# Shaping a minibinder against flavodoxin

This site on bacterial flavodoxin poses a mixed chemical problem: aromatic and methionine side chains lie among glycine-rich loops, threonine hydroxyls and positive charges. A binder must cover greasy surface without stranding polar groups. Ours is a helical minibinder of 66 residues.

Target sequence: MKTATVYYSYTGTTEKFVNEIKSRLNCDVIEIKPEKDIKGKGFKSLIAGGFKAMMKSSPQLMPYEFKADNYDLIIFASPVWAGAYAPAFRTFFKKEVIKNKKVSYLFTHRGGKGKTEKRFEEALAGNKILPGCDINAKNNDKENFLKLAEWIKSTVEG

Starting binder: GEEAAEDPAMQAKEAKFAEKMAKQWALYDQAKKDGNPKEAKRAANKIEDLVYLFFMSVFGDEDDDN

The predicted pose of the binder on its target:
Amino acid sequence: MKTATVYYSYTGTTEKFVNEIKSRLNCDVIEIKPEKDIKGKGFKSLIAGGFKAMMKSSPQLMPYEFKADNYDLIIFASPVWAGAYAPAFRTFFKKEVIKNKKVSYLFTHRGGKGKTEKRFEEALAGNKILPGCDINAKNNDKENFLKLAEWIKSTVEG
Amino acid sequence: GEEAAEDPAMQAKEAKFAEKMAKQWALYDQAKKDGNPKEAKRAANKIEDLVYLFFMSVFGDEDDDN
């Protein structure tokens, strides 16, 4: 069975856990990246009201290669912002038709996932939704990697 | 001049957030340039805390879709 992990990472926290998924599952890994993101030197280019507008936006994405038909399982990994997945996924889900797949999630947060799972499930209607994994990035890495490993074994590989 | 629909307290909050974020991103970028992973991680953690707390203060814990 073929698996893909599609992810967005802001400062590298989500990417760290995606790298662990890749090491255990031998999945294809696809990073989605806004053409203009709110980090580094690009942060100063935000216009008035930009932070609230950014959370509701569907930003243009850097080129990526993804064909849903190549995969049986697709894992979506995102930081949790305001109880939601990152805006890059709004664009991704508008562009990509994903139906009749197994899907799952990895959320990285700093105190709660809110309704992020519900929002992914709404965006991915028409698929078999497997239980996801949420990671509190404030916990130590050993605990987080153990939680990730247990989720992979019991849900992703099971 | 057209003004934002938001109150002045929210505008001040957004300005303060933007200032704190710009500072931490500058520290992060400098730490990466200097090859200092400890400081880069410290700045990254602060950036993530700022984003999490700001969006919780603006959108609440869990905002529903419109």

All structures here are computed, and every binding verdict is a prediction from a modeled interface, with nothing measured. Each mutant is made from, and compared with, the best design so far, called the reference.

## Mutant 1

Are lysine in place of Glu48 and leucine in place of Val51 a gain or a loss for binding? Seemingly a loss, by prediction.

In the reference, binder Glu48 hydrogen-bonds to target Thr11 and Thr13 and forms a salt bridge with target Arg110, while binder Val51 rests on target Trp81. The mutant cannot be placed reliably. Charge reversal beside the arginine is a plausible cause, though leucine may contribute.

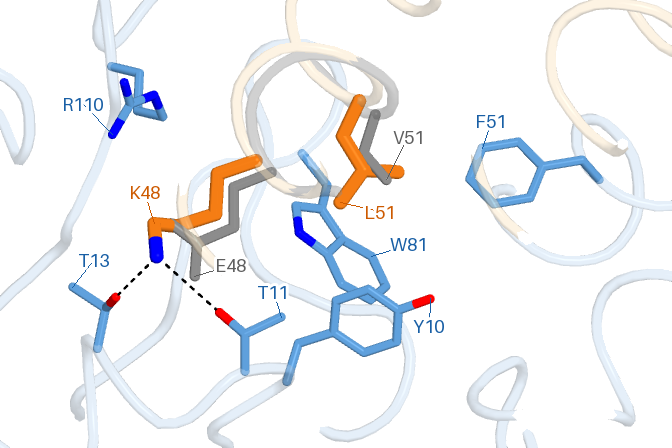
Lysine in place of Glu48 and leucine in place of Val51 near target Thr11, Trp81 and Arg110, with old side chains gray, new ones orange and target residues blue. Only one of the repeated predictions is pictured each time, with dashes for its possible hydrogen bonds; the text goes by what most predictions agree on, which may be fewer bonds.

## Mutant 2

With arginine in place of Ala15 and tyrosine in place of Asp63, does the binder hold less or more avidly? More avidly, the prediction says.

Binder position 15 makes no lasting contact either way. Neither does Asp63 in the binder's tail loop, but tyrosine there lies against target Ala82 and Gly83. That added surface may explain the gain, although the edits are not separated. This mutant becomes the reference.

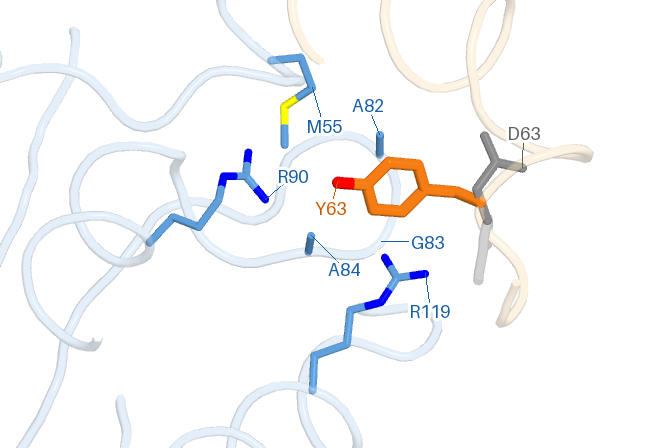
Tyrosine in place of Asp63, with target Ala82 and Gly83.

## Mutant 3

Is binding enhanced by arginine in place of both Glu48 and Phe55? No, it is predicted to be greatly diminished.

Binder Glu48 normally touches target Thr11 and Arg110, and binder Phe55 meets target Met55, Trp81 and Ala82. No dependable binding arrangement emerges. Two long cations probably suit this positively charged site poorly.

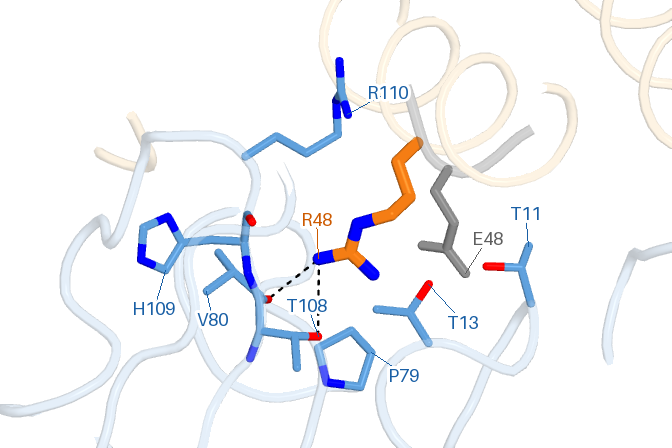
Arginine in place of Glu48, with target Thr11, Thr13 and Arg110.

## Mutant 4

Should tryptophan in place of Phe55 and methionine in place of Phe59 help the binder engage? No, predicted engagement seems unaffected.

Binder Trp55 keeps target Met55 and Ala82 but loses Trp81. Binder Met59 only grazes target Lys52 and Lys56, whereas phenylalanine covers Lys52, Met55 and Ala82. New hydrogen bonds from binder Tyr28 and Asn45 may compensate. The reference stays.

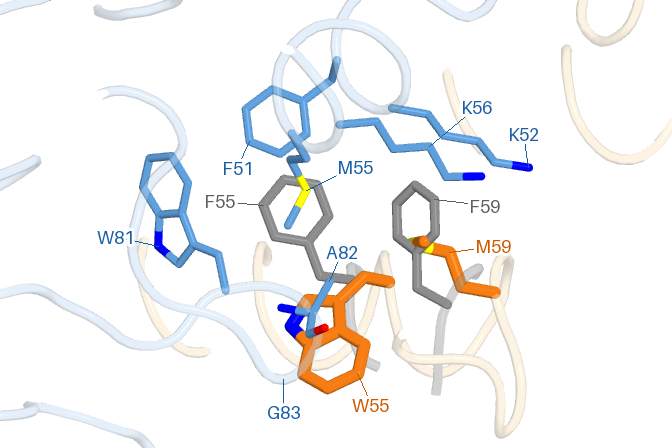
Tryptophan in place of Phe55 and methionine in place of Phe59, with target Lys52, Met55, Trp81 and Ala82.

## Mutant 5

What happens to binding with leucine in place of Phe17 and lysine in place of Tyr28? It probably deteriorates, going by the model.

Binder Lys28 hydrogen-bonds to the backbone of target Thr11, which tyrosine only brushes. However, binder Leu17 loses phenylalanine's contact with target Phe51, and binder Tyr52 slips off target Arg110 and Gly111. These losses may outweigh the new bond.

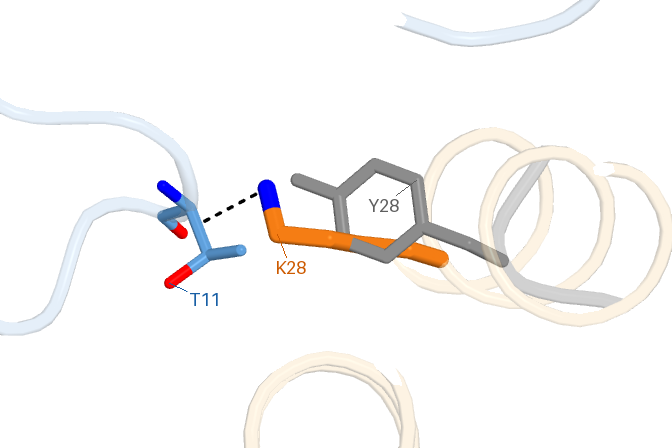
Lysine in place of Tyr28, with target Thr11.

## Mutant 6

Are leucine in place of Glu48 and tryptophan in place of Tyr52 a gain or a loss? A large predicted loss.

The model finds no trustworthy fit. Leucine cannot reproduce binder Glu48's hydrogen bond to target Thr11. Binder Tyr52 normally lies along target Arg110 and Gly111 and bonds to the Gly112 backbone, where tryptophan may be too bulky. Either edit could be responsible.

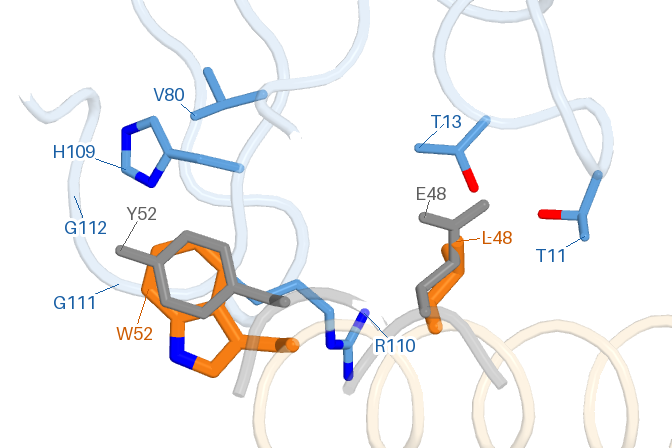
Leucine in place of Glu48 and tryptophan in place of Tyr52, with target Thr11, Arg110 and Gly112.

## Mutant 7

Does proline in place of Phe17 make binding less or more avid? Less avid, as modeled.

The binder's placement becomes uncertain. Proline removes the ring that meets target Phe51 and, lacking a backbone NH, may also distort the binder's second helix.

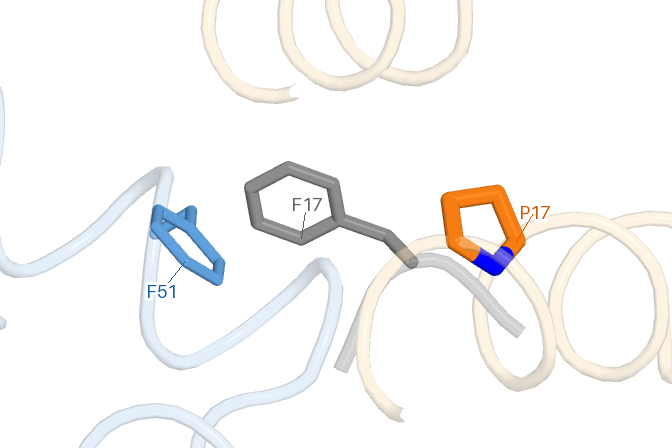
Proline in place of Phe17, with target Phe51.

## Mutant 8

Is binding enhanced by glutamate in place of Trp25 and threonine in place of Phe54? No, predicted binding falls sharply.

Binder Trp25 spans target Tyr10, Thr11, Lys39, Gly40 and Phe43, and binder Phe54 meets target Phe51. With both replaced, no convincing complex forms. Smaller polar side chains presumably cannot cover these surfaces.

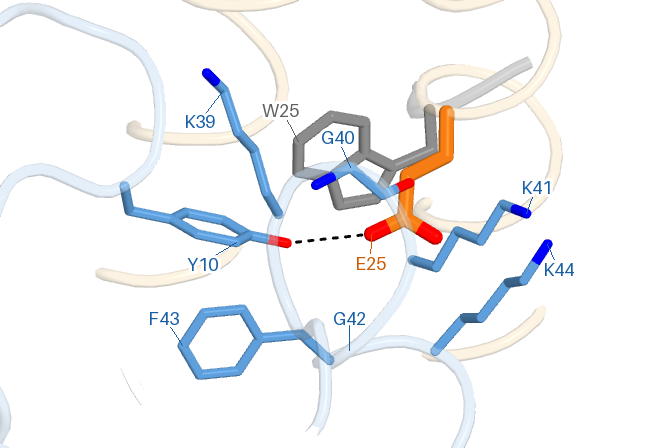
Glutamate in place of Trp25, with target Tyr10, Lys39, Gly40 and Phe43.

## Mutant 9

Would you expect tyrosine in place of Phe17 to help engagement? No, it is predicted to hinder it.

Tyrosine adds only a hydroxyl, yet makes no steady contact with target Phe51. Binder Tyr52 also loses its bond to target Gly112. This spot seems to prefer a wholly nonpolar ring.

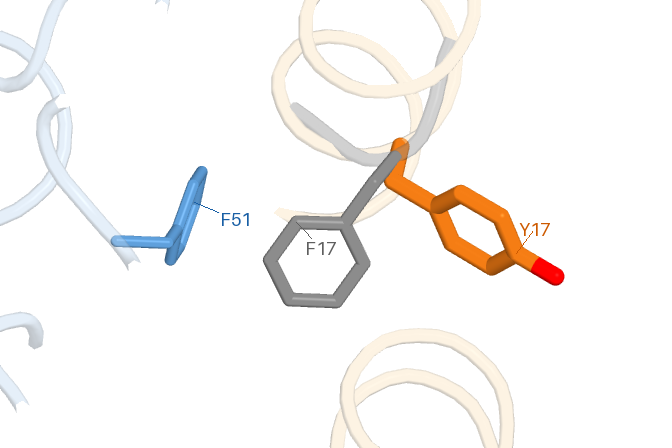
Tyrosine in place of Phe17, with target Phe51.

## Mutant 10

What happens with aspartate in place of Glu3 and leucine in place of Phe17? Modeled binding probably deteriorates.

Binder Glu3 has no regular partner, and aspartate merely skims target Lys52. Binder Leu17 again misses target Phe51. Every replacement for Phe17 so far accompanies a loss, suggesting that this contact matters.

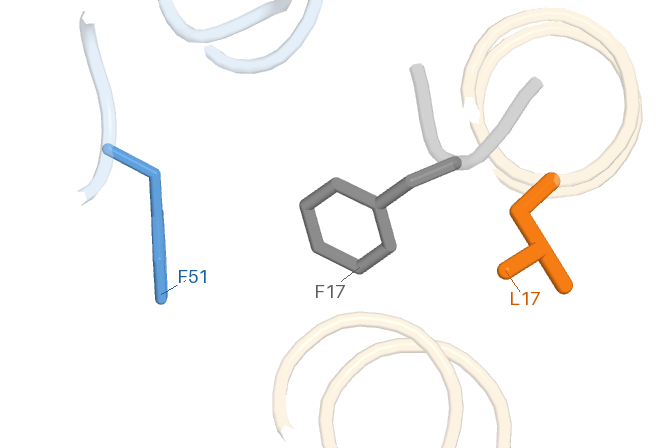
Leucine in place of Phe17, with target Phe51.

## Mutant 11

Is glutamine in place of Glu48 a gain or a loss for binding? Seemingly a loss, in the model.

Binder Gln48 still hydrogen-bonds to target Thr11, adds Thr13 and stays against Arg110. Since it has similar shape but no charge, the likely lesson is that an anion belongs beside that arginine.

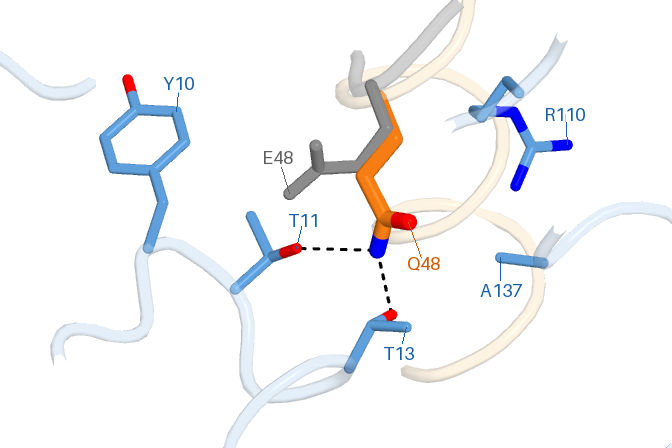
Glutamine in place of Glu48, with target Thr11, Thr13 and Arg110.

## Mutant 12

Does aspartate in place of Phe55 make binding less or more avid? More avid, by prediction.

Phenylalanine's packing against target Met55, Trp81 and Ala82 gives way to a hydrogen bond with the Ala82 backbone. Binder Glu62 also gains target Ala82, and binder Tyr63 gains target Val80. A short acceptor may satisfy the loop backbone while letting neighbors settle closer. This mutant becomes the reference.

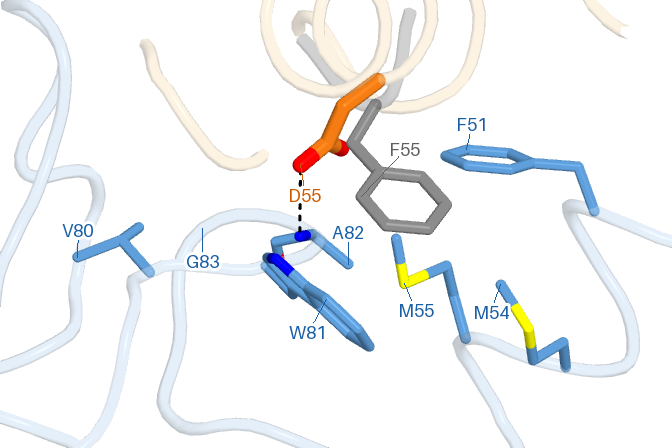
Aspartate in place of Phe55, with target Met55, Trp81 and Ala82.

## Mutant 13

Is binding enhanced by tyrosine in place of Phe59 and glutamine in place of Tyr63? No, it is diminished in the prediction.

Binder Phe59's broad packing from target Phe51 to Lys56 is exchanged for a backbone hydrogen bond to Lys52. Binder Gln63 scarcely reaches target Lys56, abandoning tyrosine's hold on the loops around Ala82 and Gly112. The binder shifts, and its Asp55 bond breaks. Both original rings may help seat this end.

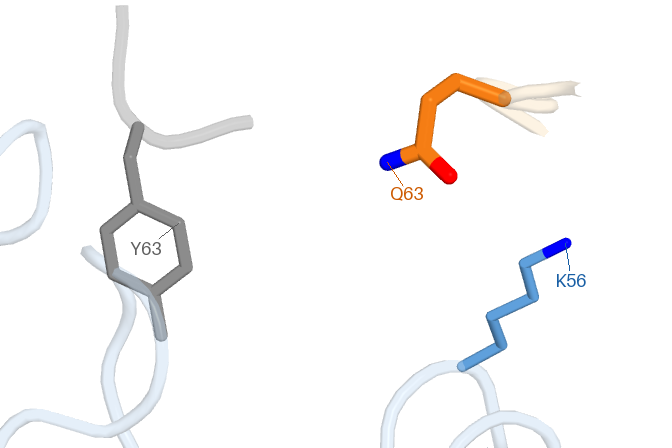
Glutamine in place of Tyr63, with target Lys56 and the old binder laid onto the new pose.

## Mutant 14

Should glutamine in place of Asn45 and serine in place of Phe54 help engagement? No, they are expected to hinder it severely.

Binder position 45 only brushes target Arg110 either way. Binder Ser54 hardly reaches target Phe51, which phenylalanine covers, and binder Asp55 loses its backbone bond. The missing ring is the likelier cause, though it is not tested alone.

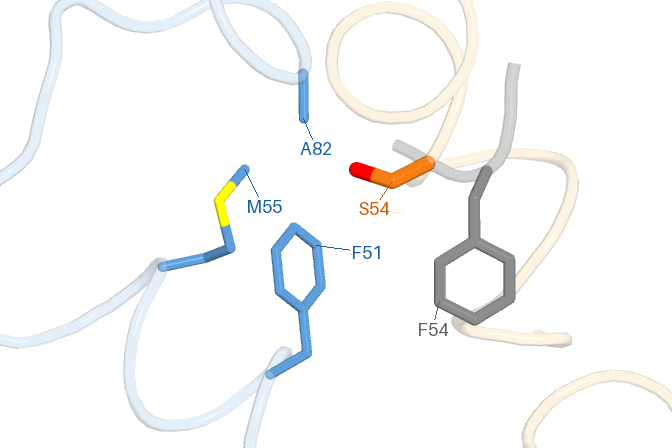
Serine in place of Phe54, with target Phe51, Met55 and Ala82.

## Mutant 15

What happens with threonine in place of Glu14 and serine in place of Glu62? Predicted binding deteriorates greatly.

Binder Glu14 hydrogen-bonds to the backbone of target Gly49, Gly50 and Phe51; threonine just leans on Ile47 and Ala48. Binder Ser62 loses glutamate's salt bridge with target Arg119. The binder moves, and its Phe59 sheds much of its packing. The two acids plausibly act as tethers.

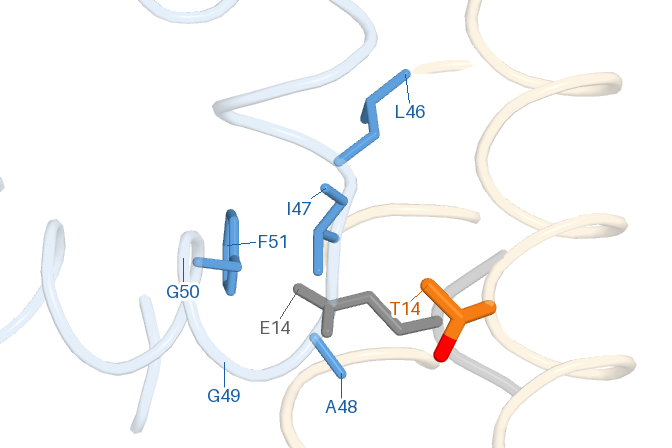
Threonine in place of Glu14, with target Ile47 through Phe51.

## Mutant 16

Are phenylalanine in place of Ala18 and aspartate in place of Glu48 a gain or a loss? Seemingly a gain, as computed.

Binder Phe18 keeps alanine's contact with target Phe43 and adds Leu46. Binder Asp48 preserves the hydrogen bonds to target Thr11 and Thr13 and the Arg110 salt bridge. Extra nonpolar coverage may supply the gain, but the shorter acid could contribute. Both edits are kept.

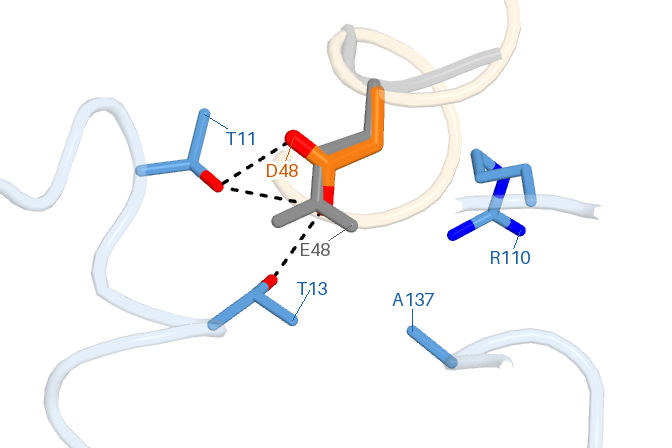
Aspartate in place of Glu48, with target Thr11, Thr13 and Arg110.

## What this target wants

Mutant 16 is the best design overall, carrying Arg15, Phe18, Asp48, Asp55 and Tyr63. Its interface is confidently modeled, and its predicted binding is far better than the start's.

Final binder: GEEAAEDPAMQAKERKFFEKMAKQWALYDQAKKDGNPKEAKRAANKIDDLVYLFDMSVFGDEYDDN

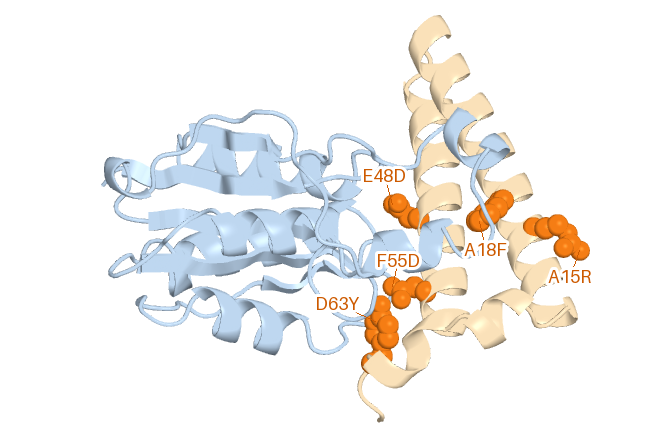
The final complex, with the target pale blue, the binder pale orange and side chains that differ from the start as orange spheres.

The predictions favor aromatic rings over the target's exposed surfaces: binder Phe17 and Phe54 on target Phe51, binder Phe18 and Trp25 around target Phe43, and binder Tyr52 and Tyr63 along the target's glycine-rich loops. Binder Phe59 covers target Met55, though a mutant with methionine there holds level.

They also favor well-placed acids: binder position 48 by target Thr11, Thr13 and Arg110, binder Asp55 at the target's Ala82 backbone, and probably binder Glu14 and Glu62, near target Gly49 and the basic side chains respectively.

They argue against neutral or positive residues at binder position 48, replacing Phe17, and small polar residues at 25 or 54. Only the conclusions for Phe17, Asp55 and the charge at 48 rest on single edits; the others are less certain.